# Fitting a helical minibinder to TsaE

The binder covers a surface formed by two helices, a neighboring strand and nearby loops, where hydrophobic side chains lie among charged ones. This surface belongs to the tRNA threonylcarbamoyladenosine biosynthesis protein TsaE from Synergistota, and the sequence used may be one domain of it.

Target: MGDPSRIEKDGFNFVSSSPEETKTLAGHLSRYSFPGLVVLISGLLGAGKTEFVRGFVSSMTRDEVKSPSFTLINEYKGNIPIAHVDLYRIERNASMEISLEEYIREGFIVLVEWPENWDGEEPQESWKIELAMPEDFLQSAGRKNTRLVKATCEGGVACQRLERFISGFRSAWGEVER

Starting binder, a 75-residue design with two helices: GEREREIERLEKRLYALRTIQKKLMFRALGLQQDAEEAGGEEAARKHATIAELRKEDEGYEAQWQETARQWEALQ

Here is the predicted structure of the unmutated complex.
Amino acid sequence: MGDPSRIEKDGFNFVSSSPEETKTLAGHLSRYSFPGLVVLISGLLGAGKTEFVRGFVSSMTRDEVKSPSFTLINEYKGNIPIAHVDLYRIERNASMEISLEEYIREGFIVLVEWPENWDGEEPQESWKIELAMPEDFLQSAGRKNTRLVKATCEGGVACQRLERFISGFRSAWGEVER
Amino acid sequence: GEREREIERLEKRLYALRTIQKKLMFRALGLQQDAEEAGGEEAARKHATIAELRKEDEGYEAQWQETARQWEALQ
Repeated sequence: MGDPSRIEKDGFNFVSSSPEETKTLAGHLSRYSFPGLVVLISGLLGAGKTEFVRGFVSSMTRDEVKSPSFTLINEYKGNIPIAHVDLYRIERNASMEISLEEYIREGFIVLVEWPENWDGEEPQESWKIELAMPEDFLQSAGRKNTRLVKATCEGGVACQRLERFISGFRSAWGEVER
Repeated sequence: GEREREIERLEKRLYALRTIQKKLMFRALGLQQDAEEAGGEEAARKHATIAELRKEDEGYEAQWQETARQWEALQ
């Protein structure tokens, strides 16, 4: 039996056909989030990271979802507060670790775009969201908006919550790949 | 030509059917999440609605499979 704090290697996989489907999926996932969860959102430019963040945030708060700002972190109020960090422009070894650690300790959900630029200690409780375009993207007329969404996790609570989401999905609908 | 137009029609129909099915899927998922929070009679009503949505999806899946067979025949 594997480590109970980890989801099996394949994780949760979903094929999104539109920005709206990406936003809707993110909203459903957000219902299983919890204070101190870090959501690491990776993918190339145009892979749908912004749409995922918008769906997640708008499901969790009544605050207006902000456009990118001059500040590094956008905060949103709610039953569980959210800090959204976009590391695209940040060089490694910035003092991000201290700032993110304070948000985690204070019970924020921390959404991190471009986590590849984070050179800090790996979060204890995280969801890893990978967004990609299919290999035949340019050849698939009418399929320009297709995105592959993969979710995996680290940490006991984070994986338990993701597993509950997956179990509910299977209970309600069966396999997702249809 | 006429074959190419029919292929395009079938591909549009395949896409449309999957779009409908994903809407049913997300609605069922939302009901499942709500049922987990509610319990009791309210949860039972939501599970009954989920069962209805799954039955509706079976109809769309049959149409998708038939449309896919027609598409394959033109390849």

Every structure and binding effect described here is computed, not measured. Each candidate adds mutations to the running best, initially the starting binder, and is compared with it.

## Candidate 1: T19G/D57N

What follows from a glycine in helix 1 and a neutral amide in helix 2?

Prediction: The pair is predicted to be harmless, with affinity about the same, and the starting binder remains the running best. Binder D57 packs on target W173 and forms a salt bridge with target R178, whereas N57 hydrogen-bonds to the W173 backbone. That exchange may roughly balance. Binder T19 has no steady contact to lose, and G19 only grazes target E21.

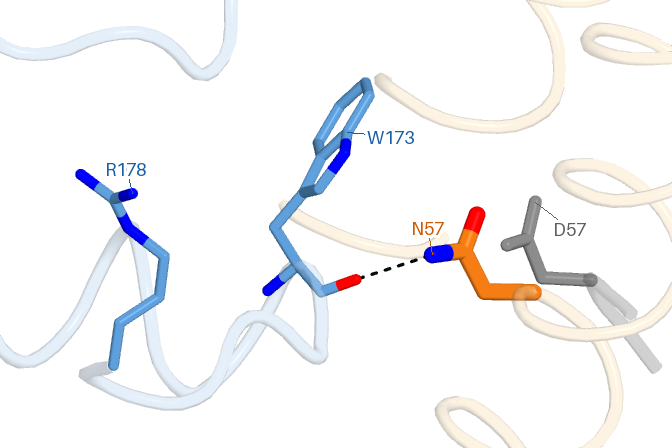
D57N near target W173 and R178, with the old side chain gray, the new one orange and target residues blue. Each close-up shows one of several predicted models, with close polar atoms joined by dashes; some don't hold up in repeat predictions, and the text doesn't count them.

## Candidate 2: K12E

How does reversing a charge early in helix 1 affect binding?

Prediction: Predicted affinity increases, and K12E joins the running best. Binder K12 makes no steady contact, while E12 brushes target R143. Replacing a positive charge with a negative one near an arginine probably improves the electrostatics, even with little direct contact.

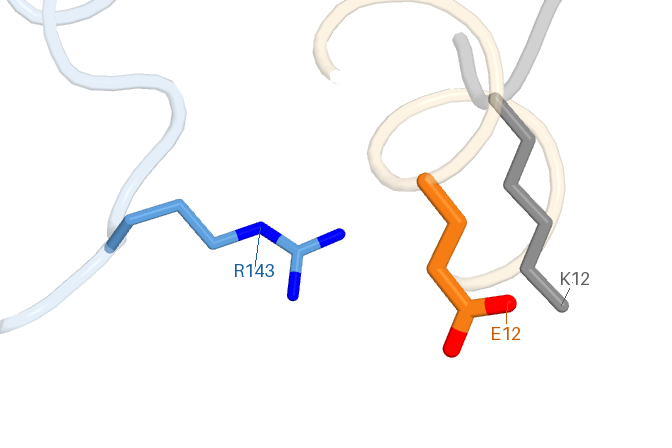
K12E beside target R143.

## Candidate 3: E11H/K22L

What happens when histidine and leucine replace two charged residues in helix 1?

Prediction: Predicted affinity decreases sharply, and the model cannot place the binder reliably. The pair is discarded. Binder E11 lies against target F137. Binder K22 packs on target F14, hydrogen-bonds to the target V15 backbone and pairs with target E21. Leucine cannot make those polar bonds, a plausible cause, although E11H may contribute.

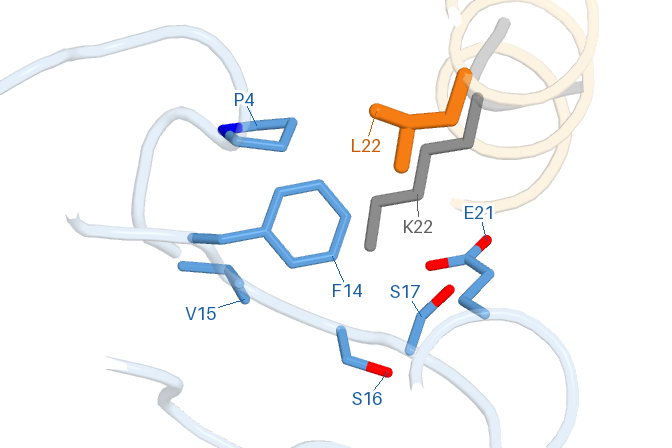
K22L with target P4, F14, V15, S16, S17 and E21.

## Candidate 4: L29K

How does lysine compare with leucine midway along helix 1?

Prediction: L29K is predicted to destabilize the complex severely, leaving the binding geometry uncertain, so leucine stays. Binder L29 nestles against target H28, F165 and F169. Lysine would probably bury a charge among these rings, giving up its surrounding water without finding an acidic partner.

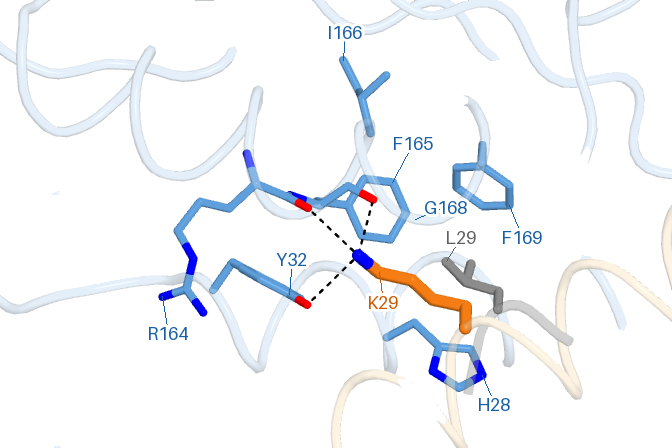
L29K with target H28, Y32, R164, F165, I166, G168 and F169.

## Candidate 5: Q21F/W64G

What comes of adding an aromatic ring to helix 1 and removing one from helix 2?

Prediction: The combination is predicted to be harmful and is dropped. Binder F21 packs on target W173, E177 and R178, where Q21 makes only glancing contact. However, G64 loses the tryptophan's contact with target L138, and binder W71 loses target F137 and L138. Those losses, perhaps with glycine loosening the helix, may outweigh the new packing.

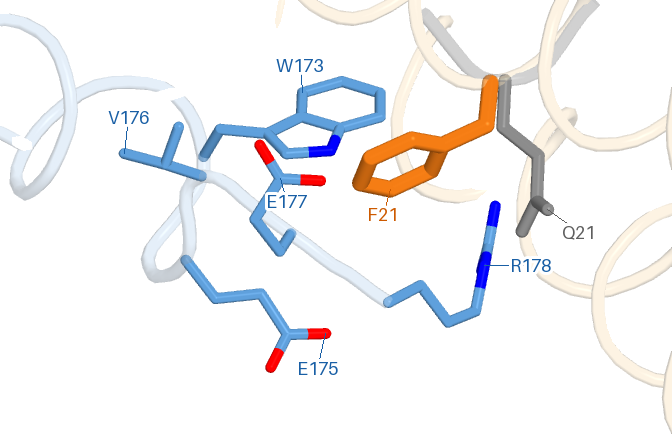
Q21F with target W173, E175, V176, E177 and R178.

## Candidate 6: E12Y/K22R

How do tyrosine and arginine fare at these helix 1 positions?

Prediction: Predicted affinity decreases, so E12 and K22 stay. Binder Y12 still skims target R143 but lacks a complementary charge. Binder R22 keeps the salt bridge to target E21, while its hydrogen bond moves from the target V15 backbone to target S17. Either change could account for the decline.

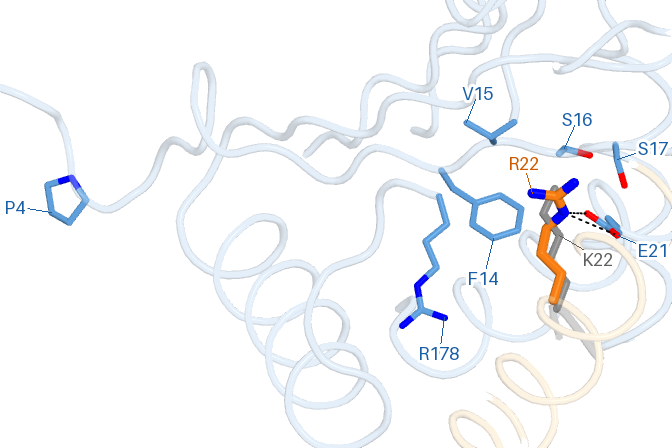
K22R with target P4, F14, V15, S16, S17, E21 and R178.

## Candidate 7: Q32W/W71Y

What is the effect of tryptophan in helix 1 together with tyrosine in helix 2?

Prediction: These mutations are predicted to stabilize the complex, and both enter the running best. Binder Q32 packs on target G168 and A172, while W32 spreads across target S167, G168 and S171. Such small residues plausibly let a broad ring lie close to the helix. Binder Y71 keeps the tryptophan's contact with target L138 but loses F137, and binder E36 gains a salt bridge to target R164. Neither mutation can be credited alone.

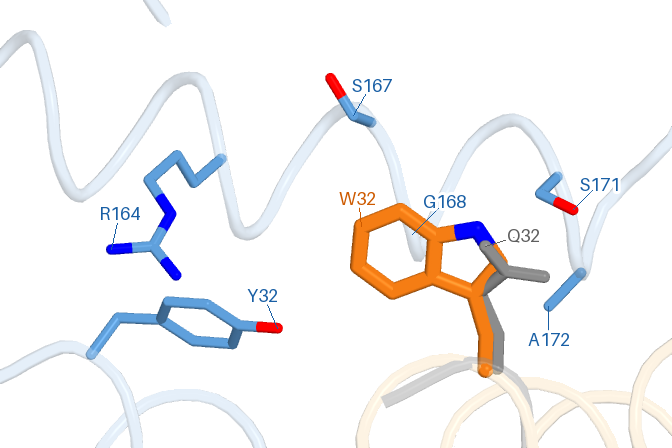
Q32W with target Y32, R164, S167, G168, S171 and A172.

## Candidate 8: E12H/F26L/L29K

How does helix 1 respond to this trio?

Prediction: A large decrease in affinity is predicted, with no dependable model of the complex, and none is kept. Histidine removes the charge of binder E12, now modelled in a salt bridge with target R143. Leucine removes the binder F26 ring, which spans target F14, E21, T24, L25 and H28. Since L29K alone gives a similar prediction, the other mutations cannot be judged here.

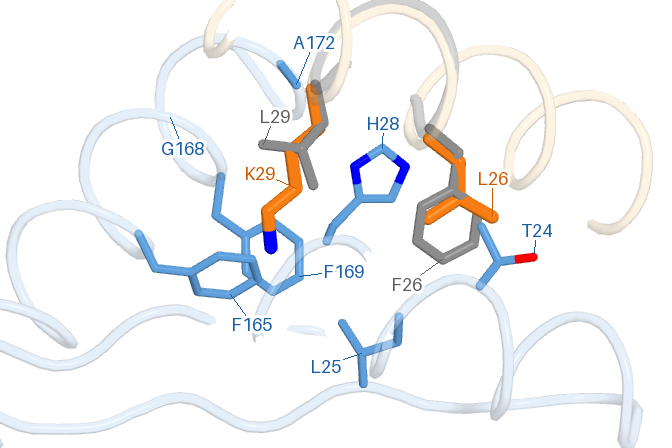
L29K and F26L, laid onto the earlier design's pose, with target T24, L25, H28, F165, G168, F169 and A172.

## Candidate 9: A28Y

What does a larger side chain do at this helix 1 position?

Prediction: A28Y is predicted to be harmful, and alanine stays. Both binder residues pack on target A172, so the ring finds no new partner. Elsewhere, binder K22 gains target W173 and binder Y71 loses target L138. The bulk may shift how the binder sits, though the contacts do not settle this.

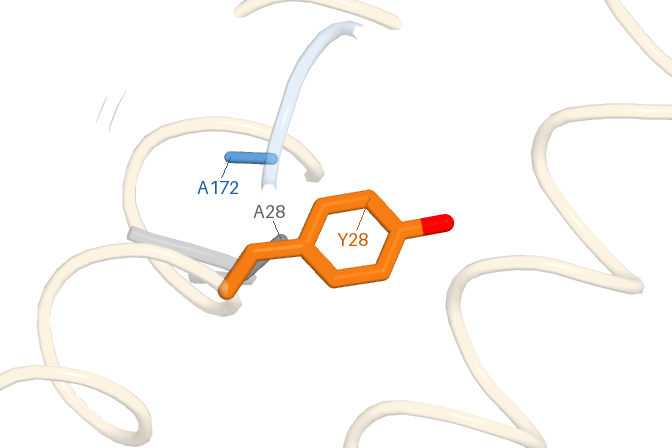
A28Y beside target A172.

## Candidate 10: D34H

What changes when histidine replaces an aspartate in helix 1?

Prediction: Predicted affinity decreases steeply, so D34 is retained. Binder D34 forms a salt bridge with target R31, which H34 hardly reaches. Binder L29, W32 and Q33 also lose some packing. A mostly neutral histidine cannot match an arginine's charge, suggesting that this ion pair helps seat the helix.

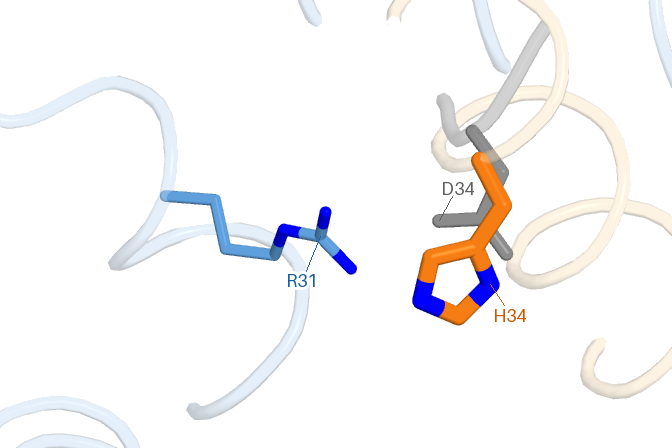
D34H beside target R31.

## Candidate 11: Y15F/M25W/R54L

How do more hydrophobic residues at these sites in both helices affect the complex?

Prediction: The set is predicted to destabilize it greatly and is not adopted. Binder M25 fits against target F14, F169 and W173, but W25 reaches only W173. Flexible methionine may suit this aromatic cluster better than a rigid ring. Binder F15 also loses the tyrosine's contact with target A141, while L54 packs on target A172 as R54 does. Their separate effects are unresolved.

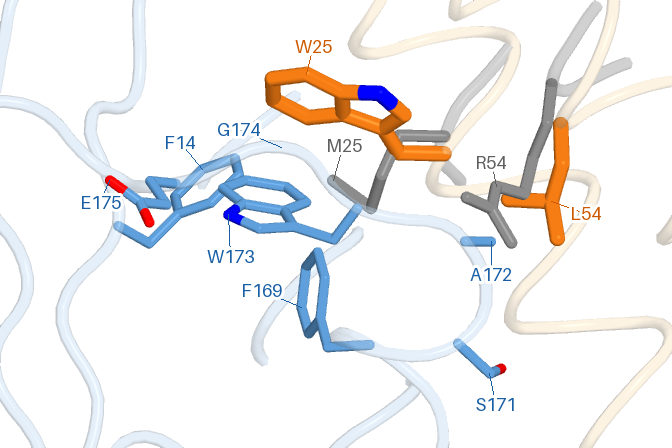
M25W and R54L with target F14, F169, S171, A172, W173, G174 and E175.

## Candidate 12: E12W/L29I/D34K

What results from combining an aromatic residue, a leucine isomer and a charge reversal in helix 1?

Prediction: Predicted affinity decreases greatly, and the running best stands. Binder W12 and K34 make no steady contacts, forfeiting the salt bridges to target R143 and R31. Binder I29 keeps target H28 and F169 but loses F165 and G168, perhaps because it branches closer to the backbone. Given the D34H result, losing that acid is a likely contributor.

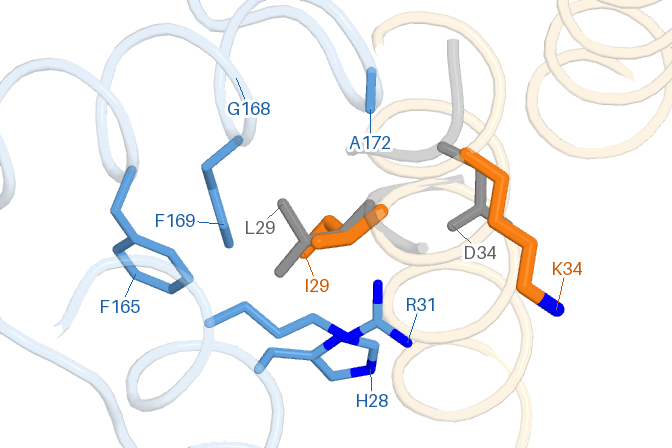
L29I and D34K with target H28, R31, F165, G168, F169 and A172.

## Candidate 13: E58A

What does trimming a helix 2 glutamate to alanine do?

Prediction: The mutation is predicted to be harmful, so E58 stays. Neither side chain touches the target steadily. Binder E36 loses its hydrogen bond to target Y32, while binder I50 and R54 gain packing. These contacts offer no clear explanation.

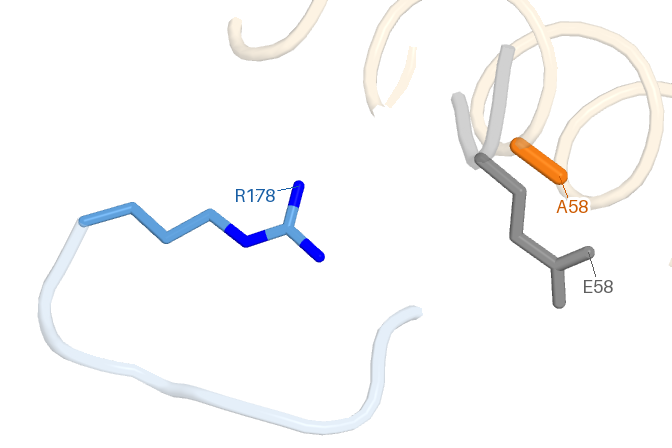
E58A with target R178.

## Candidate 14: M25I/F26S

How do isoleucine and serine perform at adjacent helix 1 positions?

Prediction: The pair is predicted to be very harmful, with the binder's placement in doubt, and is discarded. Binder M25 and F26 both meet target F14, and between them cover the surface from target H28 to W173. Shorter isoleucine and small, polar serine probably leave this hydrophobic center underfilled.

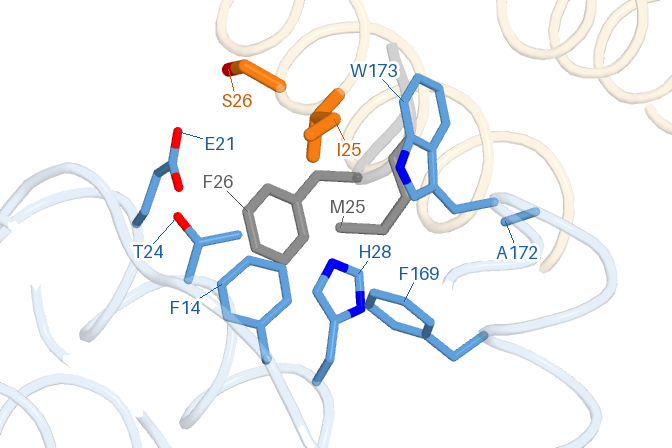
M25I and F26S with target F14, E21, T24, H28, F169, A172 and W173.

## Candidate 15: E52R/G59P/E72L

What follows from placing arginine, proline and leucine along helix 2?

Prediction: Predicted affinity increases, and all three are carried forward. Binder E72 has no steady contact, but L72 packs on target L138, and binder A68 joins it. Covering that nonpolar side chain is a plausible source of the gain. Binder positions 52 and 59 make no steady target contact before or after, though indirect effects remain possible.

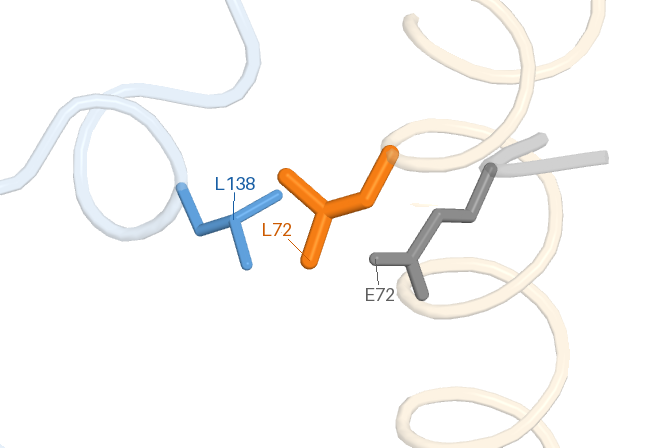
E72L beside target L138.

## Candidate 16: R54H/L72F

How do ring-bearing side chains fare at these helix 2 sites?

Prediction: They are predicted to destabilize the complex and are dropped. Binder R54 hydrogen-bonds to the target S171 backbone and packs on target A172 and W173. The shorter H54 bonds to the A172 backbone without that packing. Binder F72 still meets target L138, but binder A68 no longer does, so either site may be responsible.

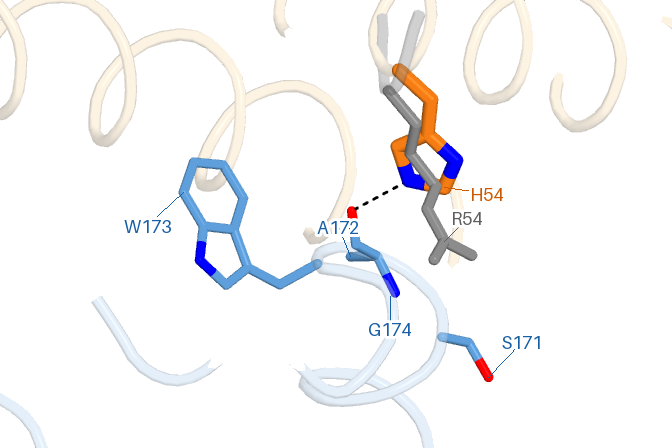
R54H with target S171, A172, W173 and G174.

## Candidate 17: K22R/R54N

What happens with arginine in helix 1 and asparagine in helix 2?

Prediction: Predicted affinity decreases, and neither mutation is kept. Binder R22 preserves the lysine's bonds to target V15, S17 and E21 but loses packing on target F14. Binder N54 still touches target W173, while its backbone partner changes from target S171 to A172. Binder W32 also loses its hydrogen bond to S171. The original side chains may fit better, but their effects are not separated.

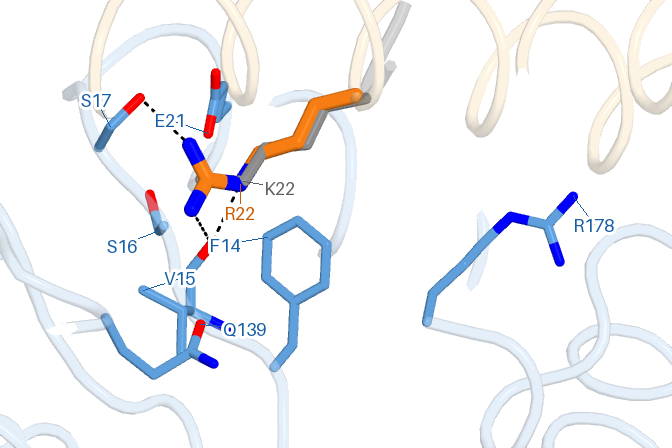
K22R with target F14, V15, S16, S17, E21, Q139 and R178.

## The resulting design

Candidate 15 is the overall best, carrying K12E/Q32W/E52R/G59P/W71Y/E72L. Its predicted affinity is far higher than that of the starting binder, and its interface is modelled with confidence.

Final binder: GEREREIERLEERLYALRTIQKKLMFRALGLWQDAEEAGGEEAARKHATIARLRKEDEPYEAQWQETARQYLALQ

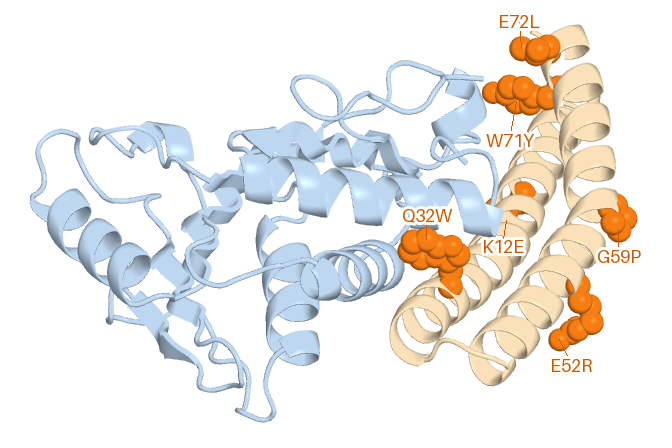
The whole final complex, with the target pale blue, the binder pale orange and side chains that differ from the start as orange spheres.

## What this target wants

The predictions favor a hydrophobic center on binder helix 1, with flexible M25, aromatic F26 and aliphatic L29 covering target F14, H28, F165, F169 and W173. Beside it, they favor a small residue at binder position 28 and accommodate a broad ring at 32, over target G168.

Around that center, they favor complementary charges: binder D34 facing target R31, binder K22 facing target E21, and an acid at binder position 12 near target R143, although this last contact is not steady in the final model. On helix 2, the preferred designs keep the long R54 beside target S171 and W173, and gather W64, A68, Y71 and L72 around target L138.

The clearest changes to avoid, each tested alone, are lysine at binder position 29, loss of the acid at 34, bulk at 28 and, for unclear reasons, alanine at 58. The preferences at 22, 25, 26, 32, 54 and around target L138 come from combined mutations and are less certain.